Editing a minibinder against a Lewinellaceae four-helix bundle

The target was a four-helix bundle protein from Lewinellaceae, possibly one domain of a larger chain. Its binding site lay mostly along helices, where leucines and aromatic side chains sat among lysines and arginines.

Target sequence: MTINNLPKYELYEEGSQIRRSSKSVKSTLVEGYGRRQYKQDFVKFLIYSLASNDETIDHLENLYRTKSLKEVQIYEDLHKRLITLGKKLNLFLQSVEKYHRSIK

Starting binder, 93 residues: GIEEKLEELEELLDKLEESEEDDEEEVEEVEEVFEEIMESDELSAYTKGYIAVDTANVGREMVFKLFRAALKEIDYINEKLDVILIKLGIIPQ

Computed backbone of the complex, before any changes:
């Protein structure tokens, strides 16, 4: 029995999911911004964006763990960028919670 | 891009809010930029509806700057992911 890389079907599924989750980071952020008049909506979609970013990190880690993505430098650079994006989105969320109320 | 049009709309609305007179040309400029935003493929129909409601209360340079910064980083990351997925044969070039 040979257990190595993901079967082609599972590789497509993982790649589809990372693509979906990473695009969801953008679409939920854009929806949140469009609804920015309503604090609860803005905050809600920023939280969805953060969750999608966490999902993207998990999928990237799976691609690396299963050796589908083998290039260490590419993995580490992108992983770091995703972590940093999560920090940026969280700071954005905190800013909305603080300044949305104080702008009045 | 859409970021630039959102910034332009914000500036026009701030100008209109500070004016004590109705200026038909300023209203027309807002409507033109607003229409361009409504024609964009980068925003959902639901999001476009909220921009229309929010137009009179648009704040504000800080929130836009944070939004723009996050969008730039997201776009860069998605570009890199697409490169990876192309190399893996998951999506076409």
């Amino acid at each position: 029995m040979t257990i190595n890389n993901l079967p082609k079907y599972e590789l497509y599924e993982e790649g589809s999911q990372i693509r979906r989750s990473s695009k969801s980071v953008k679409s939920t952020l854009v929806e949140g911004y469009g609804r920015r008049q309503y604090k609860q909506d803005f905050v809600k979609f920023l939280i969805y964006s953060l969750a999608s970013n966490d999902e993207t990190i998990d999928h990237l880690e799976n691609l690396y763990r299963t050796k589908s993505l083998k290039e260490v430098q590419i993995y580490e650079d992108l992983h770091k960028r995703l972590i940093t994006l999560g920090k940026k989105l969280n700071l954005f969320l905190q800013s909305v919670e603080k300044y949305h109320r104080s702008i009045k | 891009g859409i970021e630039e049009k959102l910034e332009e709309l914000e500036e026009l609305l701030d100008k209109l809010e500070e004016s004590e007179e109705d200026d038909e040309e300023e209203v027309e400029e807002v409507e033109e930029v607003f229409e361009e935003i409504m024609e964009s493929d980068e925003l959902s129909a639901y999001t476009k509806g909220y921009i229309a409601v929010d137009t009179a209360n648009v704040g504000r340079e800080m929130v836009f700057k944070l939004f723009r910064a996050a969008l730039k980083e997201i776009d860069y990351i998605n570009e890199k992911l697409d490169v990876i997925l192309i190399k893996l044969g998951i999506i076409p070039q």

The starting binder met this site through its fourth helix and the tail after it. Each mutant was made from the parent, meaning the best design so far, and compared with it. All structures and binding changes were computed, and none was checked by measurement.

The first mutant, with Val53 to Ser and Ile74 to Tyr in helix 4, was expected to bind about as avidly as the parent. Tyr74 kept isoleucine's contacts with the target's Val25, Lys26 and Leu85 and hydrogen-bonded to the backbone of Ser22, while Ser53 only grazed target Arg101. Binder Asp75 and Asn78 lost their polar links, perhaps cancelling the gain. Neither edit was kept.

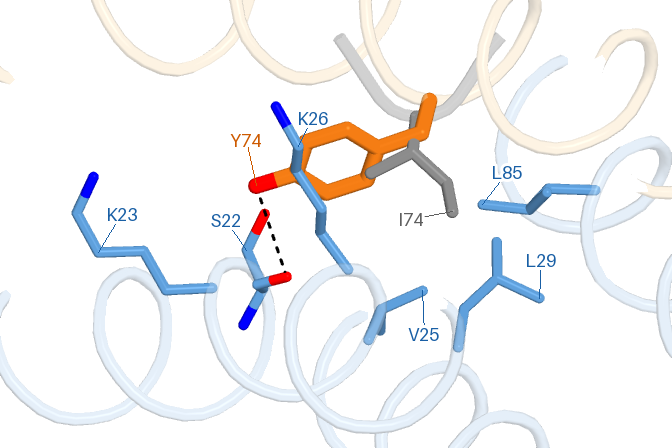
Ile74 to Tyr near target Ser22, Val25, Lys26 and Leu85, with the old side chain gray, the new one orange and target residues blue. Here and below, any dashes link polar atoms that lie close in one sampled model; some don't hold up in repeat predictions, and the text doesn't count them.

Once Gly89 to Met was introduced in the tail, predicted binding was neither tighter nor weaker. Glycine's backbone hydrogen bond to target Tyr12 disappeared, and methionine merely brushed Lys8 and Tyr12. That bond seemed dispensable, and the parent stayed.

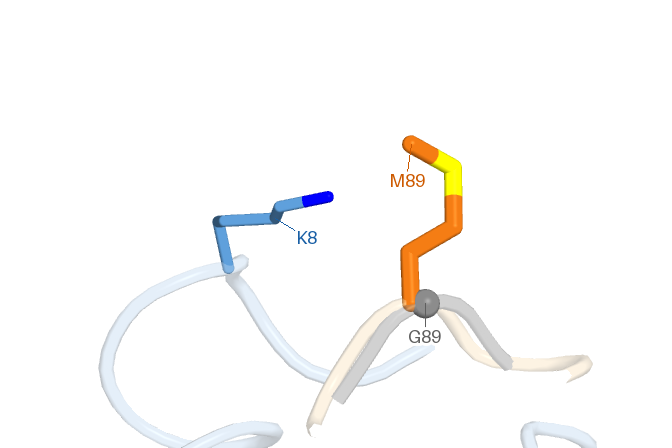
Gly89 to Met beside target Lys8.

The form with Leu66 to Lys and Phe67 to Pro, both in helix 4, was predicted to grip far less tightly and was dropped. Both original residues had touched target Phe92, and Phe67 also lay against Leu29, Val30 and Tyr33. The mutant could not be placed reliably. A charge on this greasy patch and a helix-breaking proline were both plausible causes.

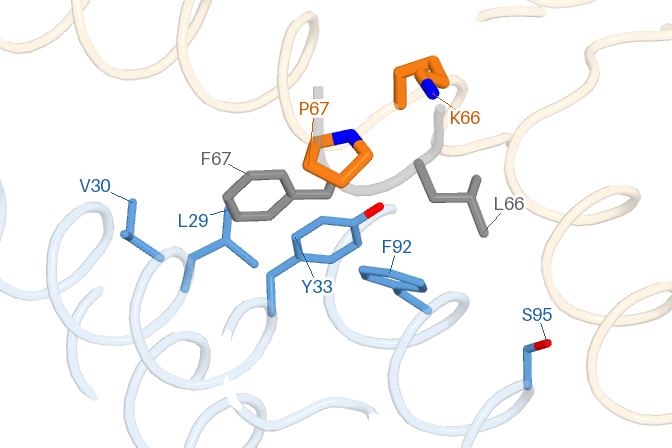
Leu66 to Lys and Phe67 to Pro near target Leu29, Val30, Tyr33 and Phe92.

Bearing Leu43 to Val and Tyr46 to Phe in helix 3, plus Tyr50 to Phe in the following loop, the binder had about the same modelled strength. None of these positions touched the target consistently before or after, which probably explained the indifference. The edits were set aside.

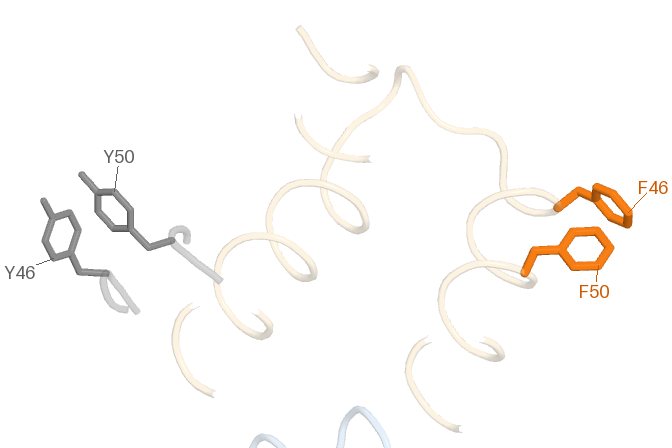
Tyr46 to Phe and Tyr50 to Phe, with the old binder overlaid on the new pose and no target residue near enough to draw.

The mutant with Leu81 to Glu and Lys87 to Arg, in helix 4, underperformed the parent in the prediction and was discarded. Leu81 had rested on target Ile18 and Leu78; glutamate lost Ile18 and hydrogen-bonded to Ser22. Arg87 formed a new salt bridge with target Glu71. Those polar gains may not have repaid the cost of putting a charge among hydrophobic side chains.

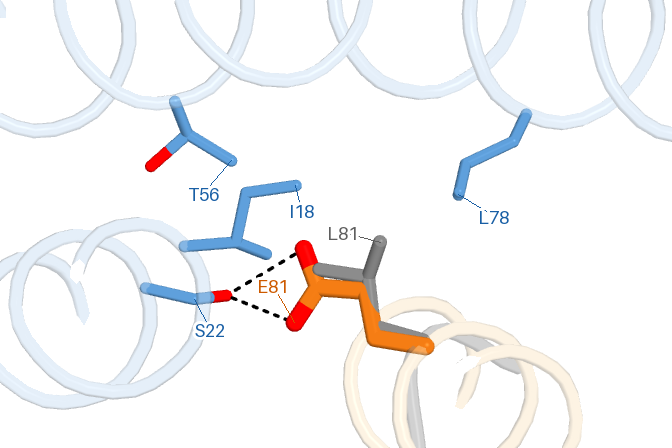
Leu81 to Glu near target Ile18, Ser22 and Leu78.

With Ile77 to Met and Lys87 to Glu, again in helix 4, the binder was expected to bind far less avidly, so the parent stood. Met77 kept the target's Leu78, Arg81 and Leu82 but lost Leu85, and binder Leu81 and Ile84 also lost packing. Glu87, like the lysine, made no stable contact. A poorer fit at 77 was a reasonable suspect, though the charge reversal could have contributed.

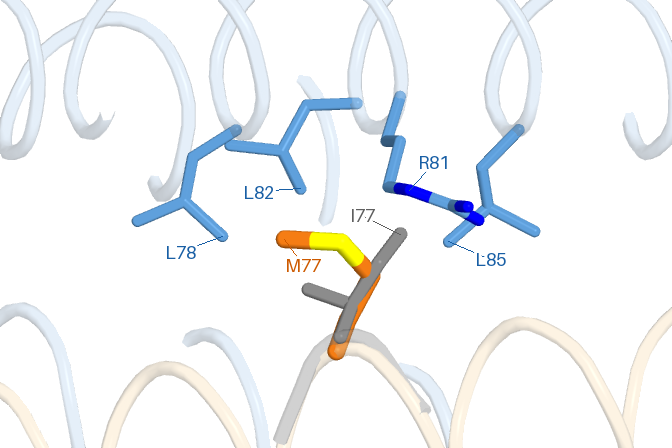
Ile77 to Met among target Leu78, Arg81, Leu82 and Leu85.

After Tyr76 to Asp and Lys87 to Tyr were introduced in helix 4, computed binding was essentially unchanged. Tyr76 had leaned on target Arg81, which aspartate hardly reached, and position 87 remained out of contact. The binder shifted, bringing its Glu31 and Phe34 to target Arg101, perhaps in compensation. Neither edit was retained.

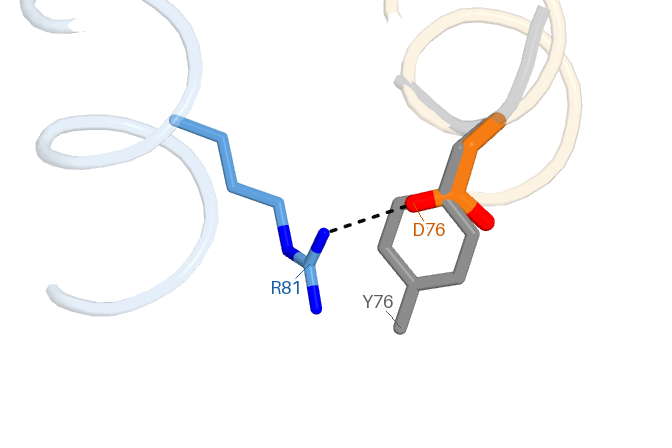
Tyr76 to Asp beside target Arg81.

The form carrying Phe67 to Pro and Asn78 to Leu in helix 4 had a much looser predicted grip and was rejected. Of the ring's target partners, Pro67 kept only Phe92. Leu78 lay against target Ser22 and Lys23 but could not make asparagine's hydrogen bond to Ser22. The binder moved and shed packing along the helix, again casting suspicion on proline without isolating it.

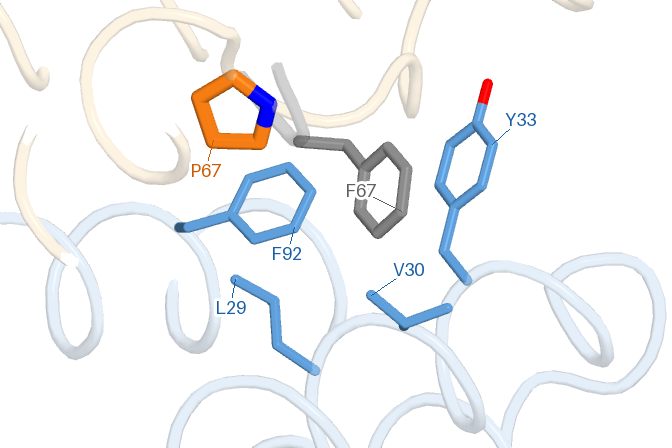
Phe67 to Pro near target Leu29, Val30, Tyr33 and Phe92.

Bearing Phe34 to Met in helix 2 and Val63 to Asp in helix 4, the binder was predicted to bind more strongly and became the parent. Position 34 had no lasting contact in either form. Asp63 kept target Phe92 but gave up valine's packing on Tyr33 and Phe42, while binder Lys87 paired with target Glu71. An acid might suit this lysine- and arginine-rich target, but the contacts did not clearly explain the gain or assign it to either edit.

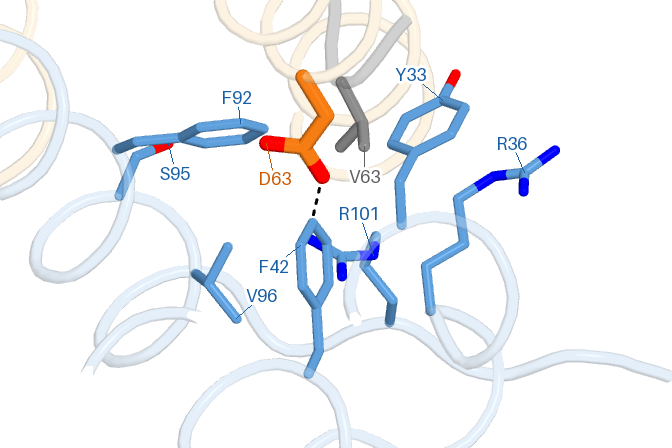
Val63 to Asp near target Tyr33, Arg36, Phe42, Phe92 and Arg101.

The mutant combining Glu31 to Lys in helix 2 with Leu66 to Lys and Phe67 to Pro was computed to fall far short of the parent and was abandoned. No trustworthy binding arrangement emerged. The edits removed Glu31's salt bridge to target Lys98 and the hydrophobic side chains facing target Phe92. The edits at 66 and 67 had been just as damaging earlier, so the effect of Lys31 could not be read.

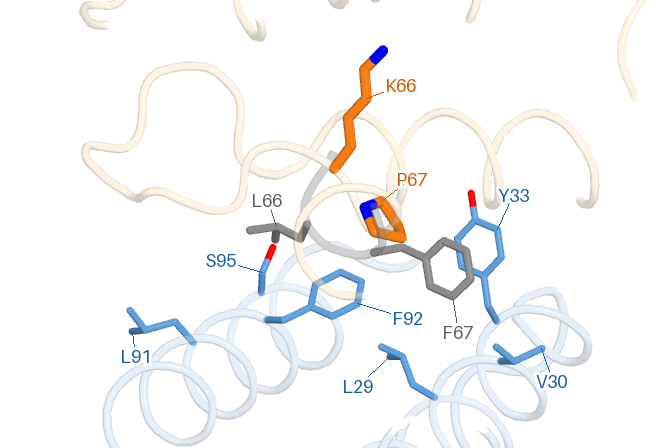
Leu66 to Lys and Phe67 to Pro near target Leu29, Tyr33, Leu91 and Phe92.

With Asp23 to Val alone, in the loop before helix 2, the binder was expected to bind as avidly as the parent. Aspartate had scarcely touched target Leu91, and valine found no regular partner. Nearby contacts were exchanged to no apparent benefit, and the parent remained.

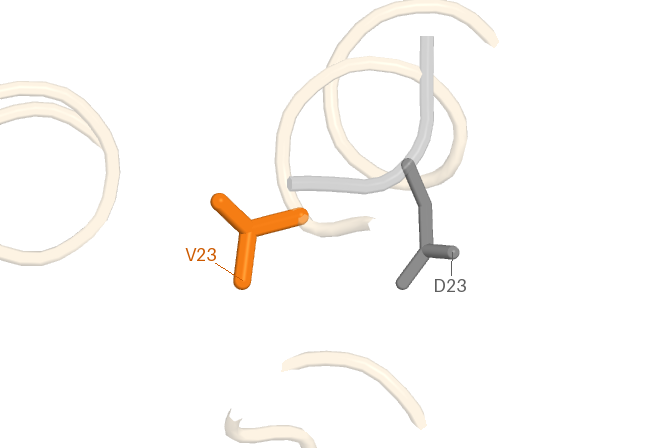
Asp23 to Val, with the old binder overlaid on the new pose and no target residue near enough to draw.

Once Asp23 to Val was introduced together with Leu43 to Phe and Tyr50 to Glu, predicted binding became tighter, and this mutant became the parent. Val23 now nestled against target Lys87, and Phe43 reached target Tyr99, which leucine had not; position 50 stayed out of contact. The binder's first helix also engaged target Lys88. Since Val23 alone had been neutral, the gain probably needed a companion edit, and the new aromatic contact was an attractive but unproven explanation.

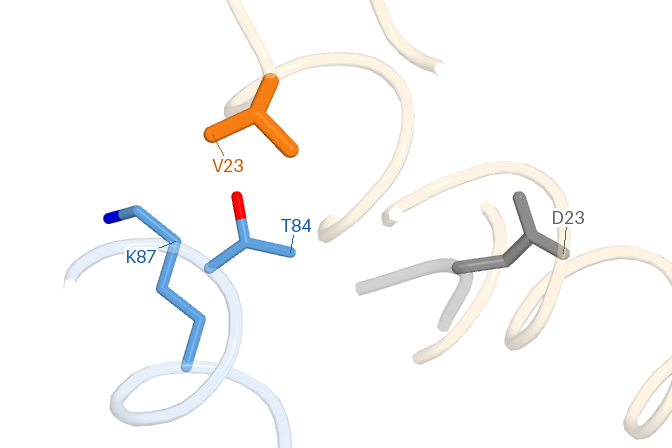
Asp23 to Val near target Thr84 and Lys87, with the old binder overlaid on the new pose.

The Ile90 to Val form, edited in the tail, gripped about as tightly in the model. The shorter side chain kept target Leu11 and Gly15 but lost Tyr12, while binder Leu88 settled on Leu11. A smaller hydrophobic residue apparently sufficed, but the parent was kept.

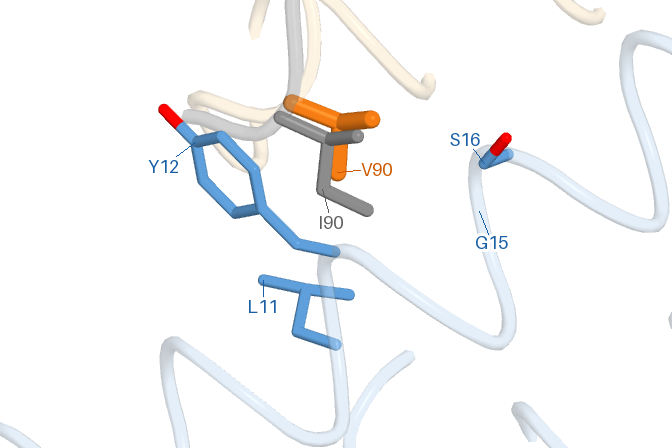
Ile90 to Val near target Leu11, Tyr12 and Gly15.

Bearing Phe67 to Leu, the binder showed little change in predicted strength, and the edit was not adopted. Leucine lost target Val30 but still covered Leu29, Tyr33 and Phe92. Set beside the proline mutants, this suggested that the position needed a sizeable, helix-friendly hydrophobic residue, though not necessarily a ring.

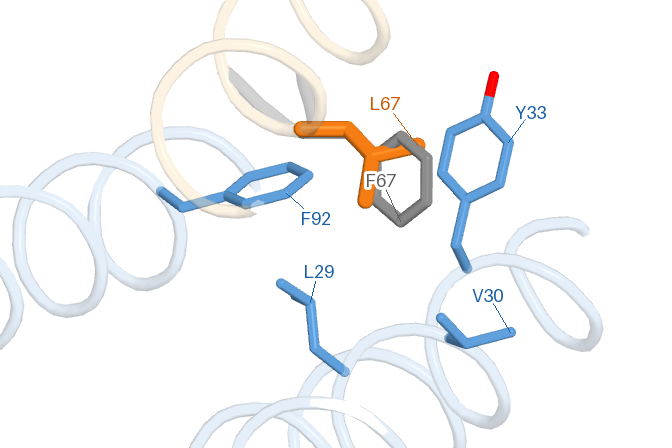
Phe67 to Leu among target Leu29, Val30, Tyr33 and Phe92.

The mutant with Glu39 to Lys in helix 2 performed like the parent computationally and was not carried on. Neither side chain engaged the target. Salt bridges appeared elsewhere, from binder Glu17 to target Arg81 and from binder Glu35 to target Lys98, without any evident advantage.

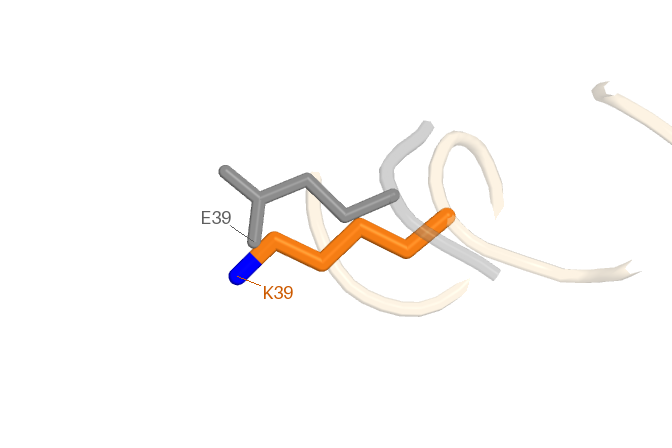
Glu39 to Lys, with no target residue near enough to draw.

With Asp63 to Asn and Gly89 to Val, the binder was expected to match the parent's avidity. In this parent Asp63 only skimmed the target's Tyr33, Phe42, Phe92 and His100, whereas asparagine rested on Phe92. Position 89 stayed at the fringe of target Tyr12. The negative charge at 63 therefore seemed inessential, and neither edit was kept.

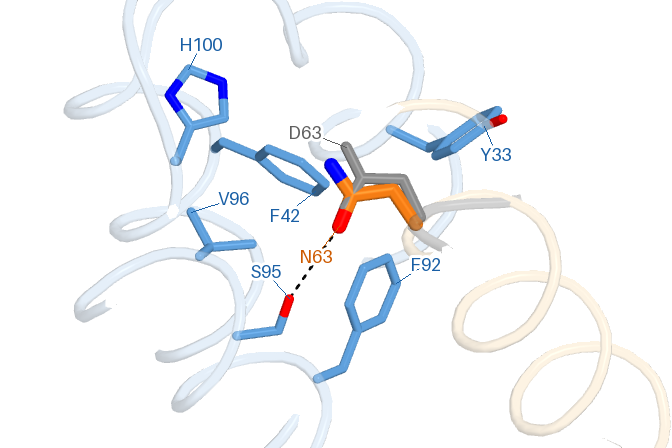
Asp63 to Asn near target Tyr33, Phe42, Phe92 and His100.

Once Glu10 to Leu was introduced in helix 1, the binder became a tighter predicted binder and replaced the parent. Neither residue had a persistent target contact, so the effect was presumably indirect. The backbone hydrogen bonding to target Lys88 moved from binder Leu13 to Leu16 and Ser19, and binder Glu20 met target Arg81. Leucine may have altered how the first helix sat, though the contacts could not establish that.

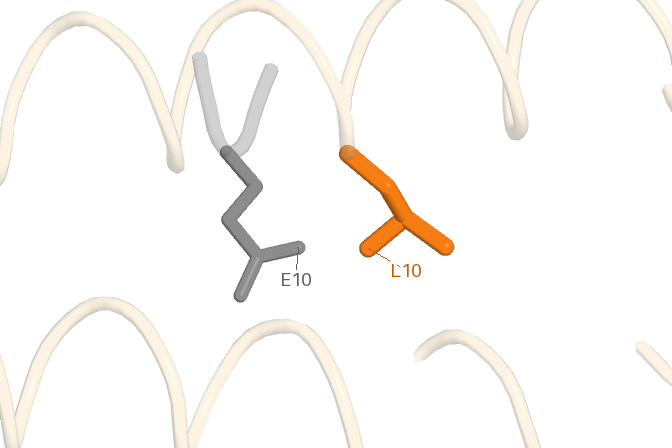
Glu10 to Leu, with the old binder overlaid on the new pose and no target residue near enough to draw.

The form with Phe43 to Tyr and Ile90 to Val was predicted to grip more tightly and became the parent. Tyr43 kept the contact with target Tyr99, added His100, and hydrogen-bonded to the backbone of Lys98 and His100. Binder Tyr46 also bonded to that His100 backbone. Val90 touched target Leu11, Tyr12 and Gly15, as isoleucine had. Because Val90 alone was neutral in an earlier parent, tyrosine's added hydroxyl was the likelier source of the gain.

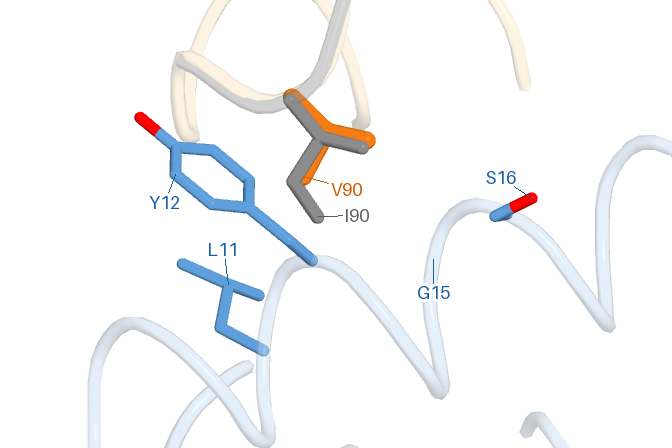
Ile90 to Val near target Leu11, Tyr12, Gly15 and Ser16.

That mutant was the best design overall, with a confidently modelled interface and far better predicted binding than the start. It carried Glu10 to Leu, Asp23 to Val, Phe34 to Met, Leu43 to Tyr (by way of Phe), Tyr50 to Glu, Val63 to Asp and Ile90 to Val.

Final binder: GIEEKLEELLELLDKLEESEEDVEEEVEEVEEVMEEIMESDEYSAYTKGEIAVDTANVGREMDFKLFRAALKEIDYINEKLDVILIKLGVIPQ

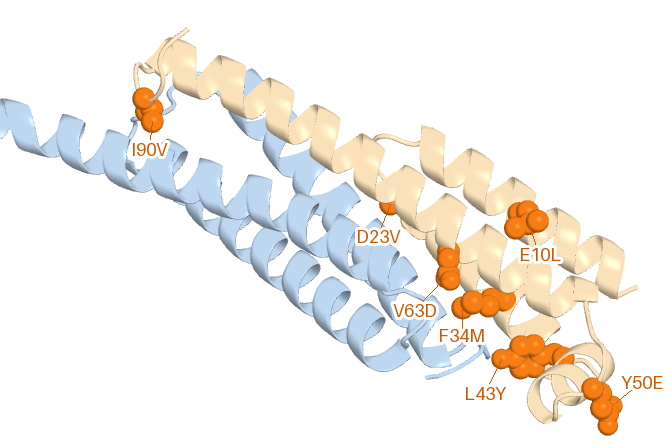
The whole final complex, with the target pale blue, the binder pale orange and side chains that differ from the start as orange spheres.

For this target, the predictions favored an unbroken fourth helix with a hydrophobic face. Binder Leu66 and Phe or Leu at 67 covered the patch around target Phe92, while Ile74, Ile77, Leu81 and Leu85 continued the stripe across the target's Val25, Leu85, Leu78 and Ile18. Ile or Val served at binder position 90, by target Leu11. Along the edges, binder Glu20, Glu24, Glu73, Asp75 and Asp82 paired with target lysines and arginines, although their individual worth went untested.

The predictions also favored a broader footprint, with helix 2 against target Leu91 and Tyr99, and a tyrosine at binder position 43 offering both a ring and a hydroxyl to the target's Lys98 to His100 stretch. Leucine at binder position 10 helped without touching the target, while positions 39, 76 and 89 tolerated the changes tried. The clearest thing to avoid was proline at 67. Lysine at 66, glutamate at 81 and methionine at 77 also appeared only in mutants predicted to bind more weakly, though always alongside other edits.